# A nanobody against a bacterial long-chain-fatty-acid–CoA ligase

A proline, set where a loop runs into a helix, marks this site on a bacterial long-chain-fatty-acid–CoA ligase. Arginines lie on either side of it, and leucines and a phenylalanine sit nearby. The binder is a 124-residue nanobody, numbered sequentially rather than by an antibody scheme. All structures and effects on binding described here come from computation, and none has been observed experimentally.

Target sequence, possibly a single domain of the enzyme: MNAFPSTMMDEELNLWDFLERAAALFGRKEVVSRLHTGEVHRTTYAEVYQRARRLMGGLKALGVGVGDRVATLGFNHFRHLEAYFAVPGMGAVLHTANPRLSPREIAYILNHAEDKVLLFDPQLMPLVEALRPELKTVKHFVVMDEKAPRAT

Starting nanobody: QVQLVESGGGLVQPGGSLRLSCAASGFTDDNGFGGWFRQDPGKEREFVAALQWGDEFQAYADSVKGRFTISRDNAKNTLYLQMNNPKPEDTAVYYCARTDPYTPFFLSESYRYWGQGTQVTVSS

Predicted complex (target, then binder):
Amino acid sequence: MNAFPSTMMDEELNLWDFLERAAALFGRKEVVSRLHTGEVHRTTYAEVYQRARRLMGGLKALGVGVGDRVATLGFNHFRHLEAYFAVPGMGAVLHTANPRLSPREIAYILNHAEDKVLLFDPQLMPLVEALRPELKTVKHFVVMDEKAPRAT
Amino acid sequence: QVQLVESGGGLVQPGGSLRLSCAASGFTDDNGFGGWFRQDPGKEREFVAALQWGDEFQAYADSVKGRFTISRDNAKNTLYLQMNNPKPEDTAVYYCARTDPYTPFFLSESYRYWGQGTQVTVSS
């Protein structure tokens, strides 16, 4: 019984279709992100697509399937851009968590959402390691390293 | 008005132990973070350990896990760092710090109040 999830697959397919077309047709076109520090980050649709495909493959290898919950934890959303495409694109549910909440609140939220995977920025390692014993549903901890995501 | 005073630093041999203390005065906050950071000359301060006052939450840098223990004495408003099995790379000036709640405890820029620092030297 599920009044809302029936539309999620259409939205996820449309977003993934958009990225595939953008990479194919406008691959060199820049995706410009403004960091809260004032710094400007630049990438391309082709690069975002390749990172999203790589992330999707990695999540599948970890056993993420349709309907599974994948959380992100980070200060800057541009590190998570590929997750915005990859997670819905594989039929999973993206859950963005605010790293500025207290550790107790973060643990509650991740457990309540039943997140299976936690994707996080490297600078949050002290927080994630401290939370690890309290996270009851997360099976895989993936640091979004600059070069490539990796399981810890 | 608000003061943090570290003590207990000094020379220690590898494999020994040392306990740092950080006495606070002028504070009335009971739910923020207390942290220990360390710094080599010419480098940025490095996170060592933190706890949340009034909670059981504790966090440690990877380099000190299993060797250092952070603790507090609420009655004395004092933060401690127990340094067991120190290594030469733990040699640094150690600073205690306090901040308000709802800030990232592992970032030095989150901390509003700092002690003067105490030198810890681990001889080889």

At the outset, binder F33 and F57 rest on that proline, target P103, while binder residues 104 to 107 in CDR3 cover target F75, L124, P126 and L127. Binder D55 and K65 form salt bridges with target R104 and E129, respectively. Each step alters the working design, the best so far, and is compared with it.

## CDR1, CDR2 and the tip of CDR3

Step 1, F33L, gives a poorer predicted binder. Binder F33 in CDR1 lies against target P103, and with leucine there the nanobody cannot be placed reliably. Aromatic faces stack well on proline rings, which a branched leucine probably cannot imitate. F33 stays.

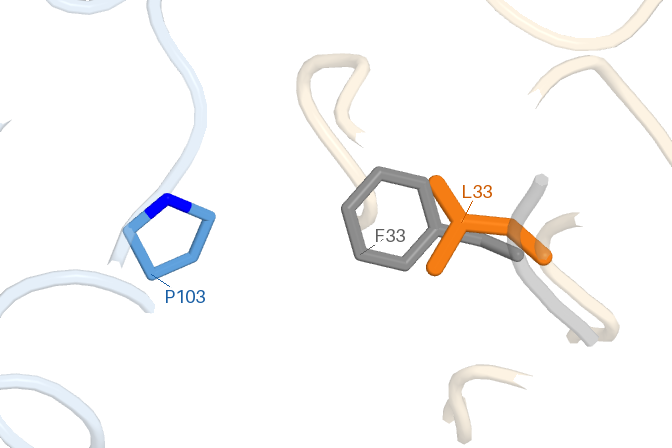
F33L beside target P103, with the old side chain in gray, the new one in orange and target residues in blue. Each close-up shows one of several predicted models, with close polar atoms joined by dashes; only those that persist from model to model count as bonds in the text.

Step 2 is F57W+P104L, and predicted binding is stronger. In CDR2, W57 keeps the phenylalanine's contacts with target P103 and A130, extends to R104 and hydrogen bonds to E134, as suits a larger ring carrying an NH donor. In CDR3, L104 touches target L124 as well as the F75 that proline reached. Binder D55 gains packing and a backbone hydrogen bond with target R104, while binder F47 and F105 leave target P126. Either change could be responsible, and both enter the working design.

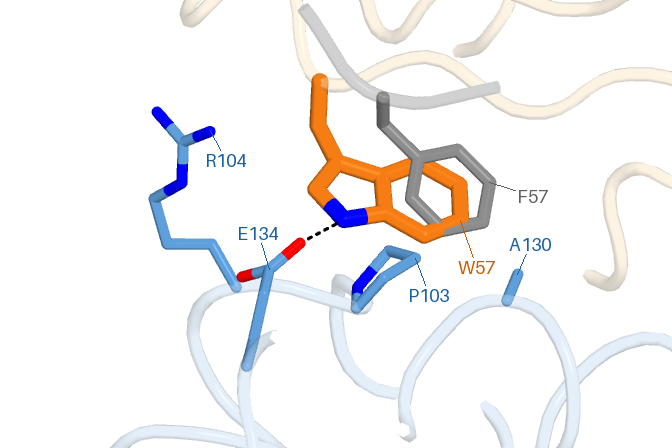
F57W among target P103, R104, A130 and E134.

In step 3, Y102V+F105Y+F106N is predicted to be severely damaging. Before these CDR3 changes, binder Y102 grazes target R100, F105 sits on target L127, and F106 covers target L124, P126 and L127. Afterwards no dependable pose emerges. Polar groups on this greasy patch are a plausible cause, though the changes cannot be separated. All are dropped.

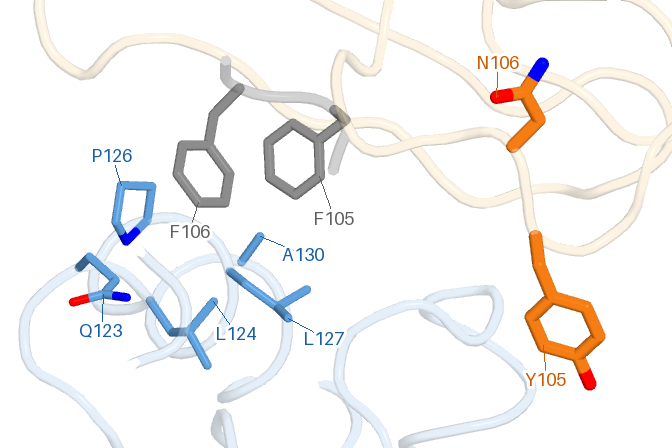
F105Y+F106N laid onto the earlier design's pose, near target L124, P126 and L127.

With Q52A, step 4, predicted binding is weaker. Binder Q52 in CDR2 only brushes target S102 and P103, and alanine makes no lasting contact. So faint a contact hardly explains the loss, but Q52 is retained.

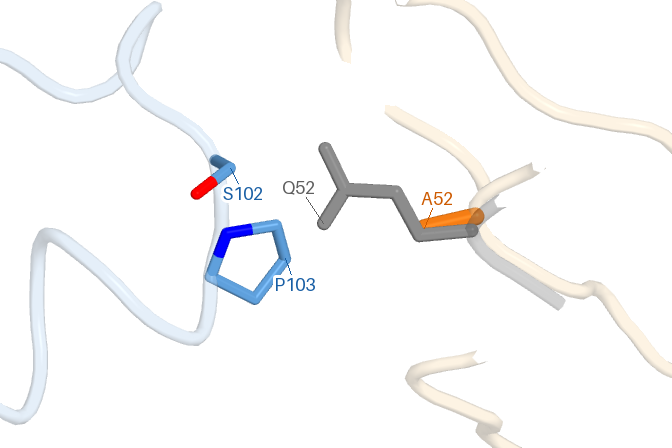
Q52A next to target S102 and P103.

Step 5, D29S, is predicted to be tolerated, leaving the outcome about the same. Neither side chain at this CDR1 position holds a contact with the target, so the charge seems to matter little. The working design keeps D29.

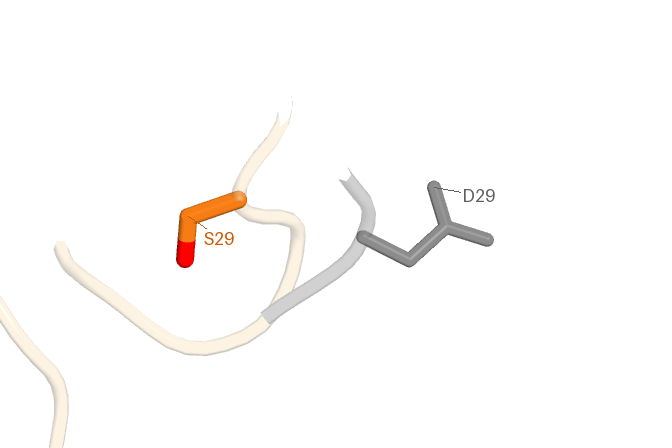
D29S, with no target residue close enough to be drawn.

## Along CDR3 and its neighbors

N31Y+L104F+F105T, step 6, makes a much poorer predicted binder. Binder N31 in CDR1 has no stable contact to lose, but L104 lies on target F75 and L124, and F105 on target L127. The variant has no convincing pose. Threonine may cover too little of the leucine, or the new rings may crowd the fit. None of the changes is kept.

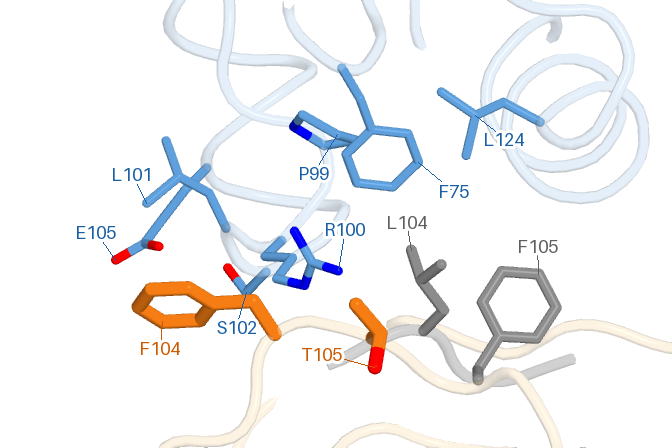
L104F+F105T laid onto the earlier design's pose, with target F75, R100 and L124 among the surrounding residues.

Step 7, S110E, is predicted to be advantageous. The CDR3 serine makes no regular contact, whereas glutamate forms a salt bridge with target R100. Its length and negative charge suit the arginine, and since this is the only change, the new pairing is the likely source of the gain. E110 joins the working design.

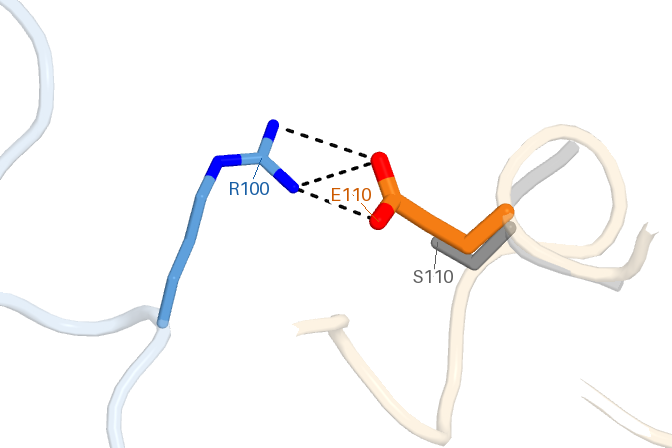
S110E with target R100.

Predicted binding is far weaker after step 8, N31K+L104N+F106V. In the working design, binder N31 just reaches target S102, L104 rests on target F75 and L124, and F106 on target L124 and P126. No trustworthy pose is found for the variant. A polar residue at 104 and a small one at 106 would both thin the hydrophobic cover, although the lysine may contribute. The set is discarded.

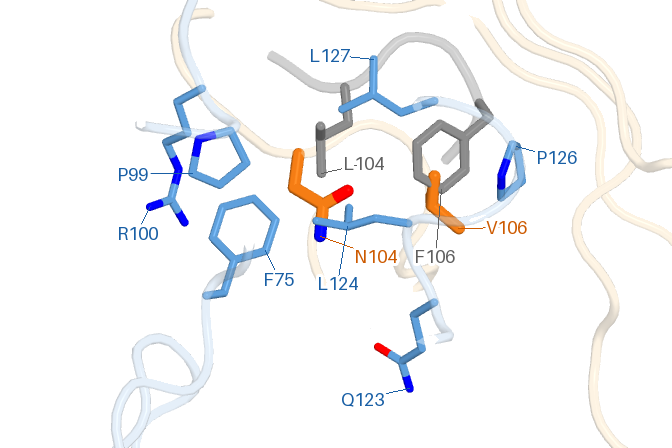
L104N+F106V near target F75, L124, P126 and L127.

Step 9 tries F105L alone, and the result is a much poorer predicted binder. The ring's contact with target L127 gives way to an uncertain pose for the whole nanobody. Leucine is still hydrophobic, so greasiness appears insufficient here. Together with the tyrosine and threonine variants, this suggests a need for phenylalanine's flat, wholly nonpolar ring. F105 remains.

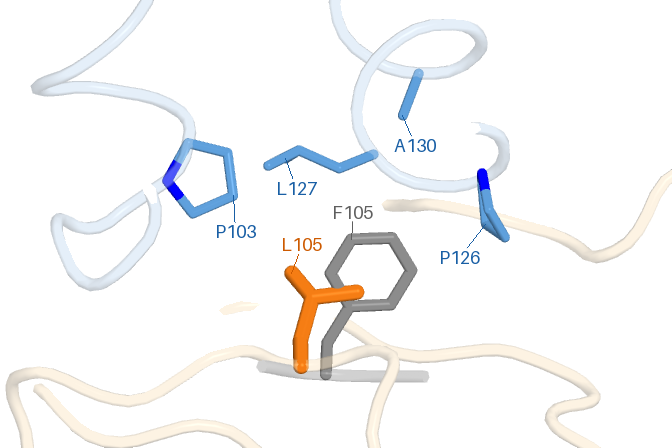
F105L beside target P103, P126, L127 and A130.

For step 10, G54S+F106W+E109S, predicted binding is stronger. W106 spans target L124, P126 and L127, where phenylalanine by now reaches only L124 and P126. Binder positions 54 in CDR2 and 109 in CDR3 have no persistent contacts before or after. Target R100 also gains a backbone hydrogen bond with binder Y102 and packing from binder L104. The broader ring is an appealing explanation, but it is not tested alone. All three changes carry forward.

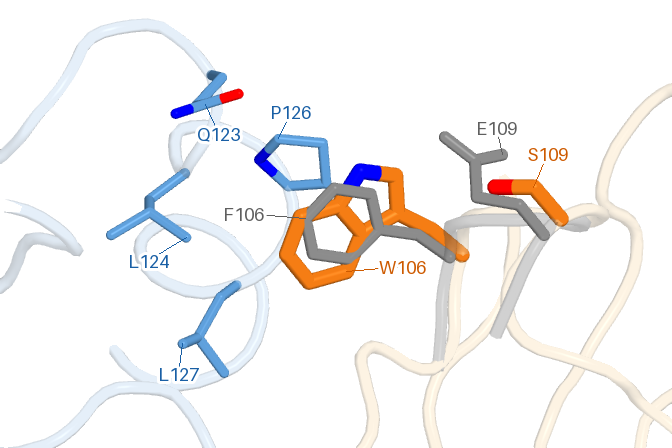
F106W+E109S, with target Q123, L124, P126 and L127.

## The R100 loop and the P103 helix

Step 11, T103G+S109E+E110G, is predicted to be highly damaging. Glycine at binder 110 removes the salt bridge with target R100, and glutamate at 109 does not replace it. Binder T103's light touch on that arginine disappears, as do the Y102 hydrogen bond and L104 packing. The acid's exact position seems to matter, and the glycines may also loosen CDR3. The working design stands.

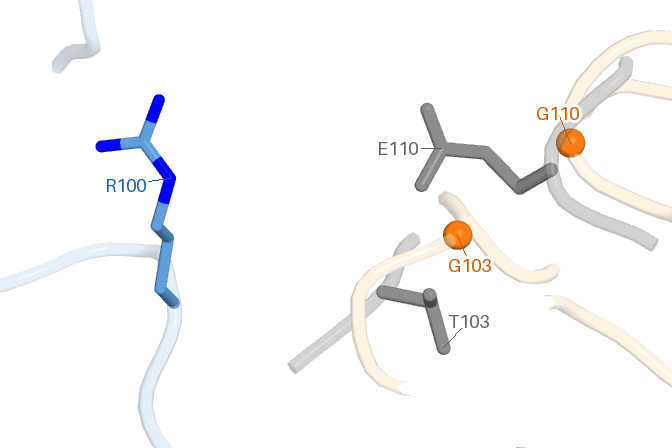
E110G+T103G around target R100.

D55Y+Y102F+L104F in step 12 yields a far poorer predicted binder. Beforehand, binder D55 and Y102 pack against target R104 and R100, respectively, each with a backbone hydrogen bond, and L104 lies on target F75 and R100. The variant cannot be positioned with confidence. Losing an acid beside an arginine could hurt, and L104F recurs from step 6, but neither is isolated. The changes are set aside.

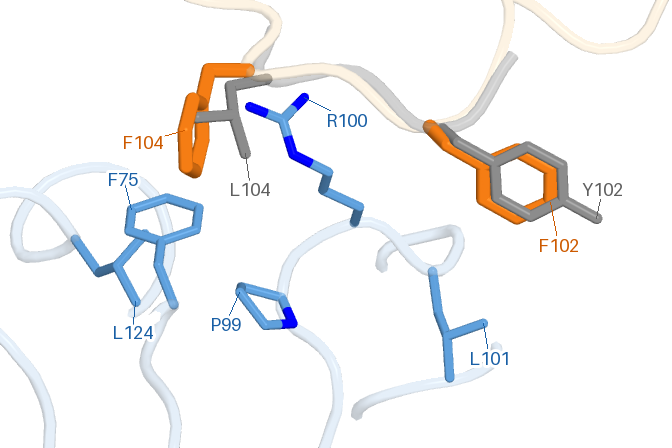
L104F+Y102F laid onto the earlier design's pose, near target F75, R100 and L124.

In step 13, T103W, predicted binding is much weaker. Tryptophan packs on target R100, which threonine scarcely meets, but binder L104 loses its packing there and E110 its salt bridge. The bulky ring seems to gain its contact at the expense of more useful ones. T103 stays.

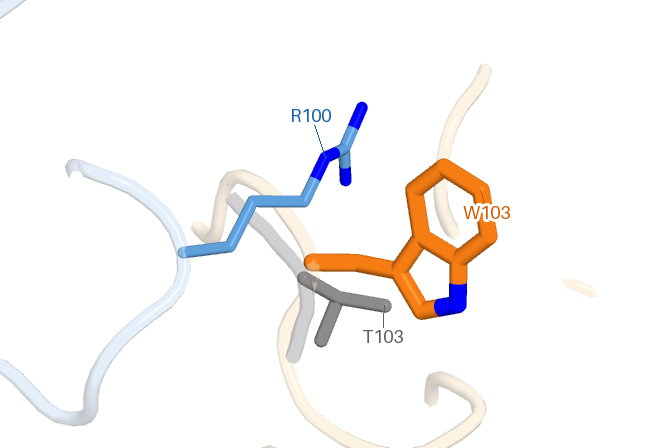
T103W against target R100.

Step 14 applies F33L to the current working design, where it is predicted to be severely damaging. As in step 1, the ring's contact with target P103 is replaced by an unreliable pose. The gains elsewhere apparently do not compensate, so F33 is kept.

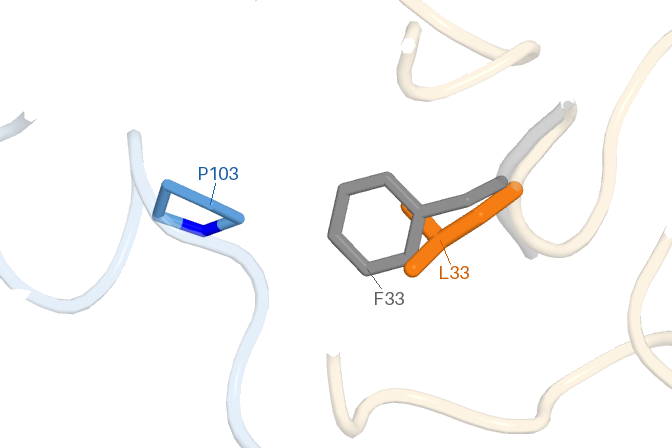
F33L laid onto the earlier design's pose, beside target P103.

Step 15, Q52F+T103Y, gives a poorer predicted binder. F52 sits more fully on target S102 and P103 than glutamine does, and binder W57 gains target L131. However, Y103 makes no lasting contact, and target R100 loses the Y102 hydrogen bond, the L104 packing and the E110 salt bridge. The resemblance to step 13 points toward position 103, without settling the effect of F52. Neither change is adopted.

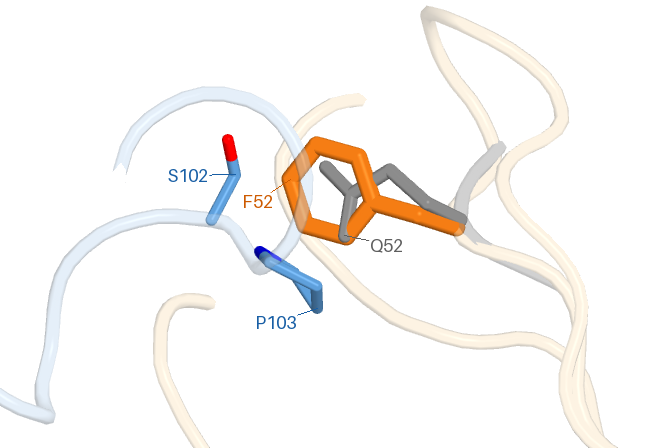
Q52F next to target S102 and P103.

## The whole interface

The best design comes from step 10 and carries G54S+F57W+P104L+F106W+E109S+S110E. It is a far better predicted binder than the starting nanobody, with a confidently modelled interface.

Final nanobody: QVQLVESGGGLVQPGGSLRLSCAASGFTDDNGFGGWFRQDPGKEREFVAALQWSDEWQAYADSVKGRFTISRDNAKNTLYLQMNNPKPEDTAVYYCARTDPYTLFWLSSEYRYWGQGTQVTVSS

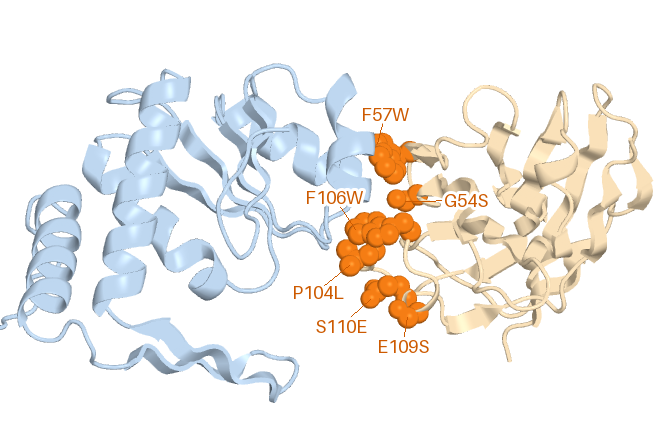
The final complex, with the target in pale blue, the binder in pale orange and side chains that differ from the start as orange spheres.

Around target P103, the predictions favor aromatic rings: phenylalanine at binder 33 and tryptophan at 57, which also hydrogen bonds to target E134. Over target F75, L124, P126 and L127, they favor a hydrophobic CDR3 tip of L104, F105 and W106. The support for L104, W106 and W57 comes from combined changes.

At the target's arginines, the favored design places binder D55 by R104 and gathers binder Y102, L104 and E110 around R100, with the glutamate supplying a salt bridge. Every replacement of binder T103 coincides with disruption of that group, so threonine is the safer choice. The predictions argue against leucine at binder 33 or 105, alanine at 52 and bulky rings at 103, and, less directly, against small or polar side chains at the CDR3 tip.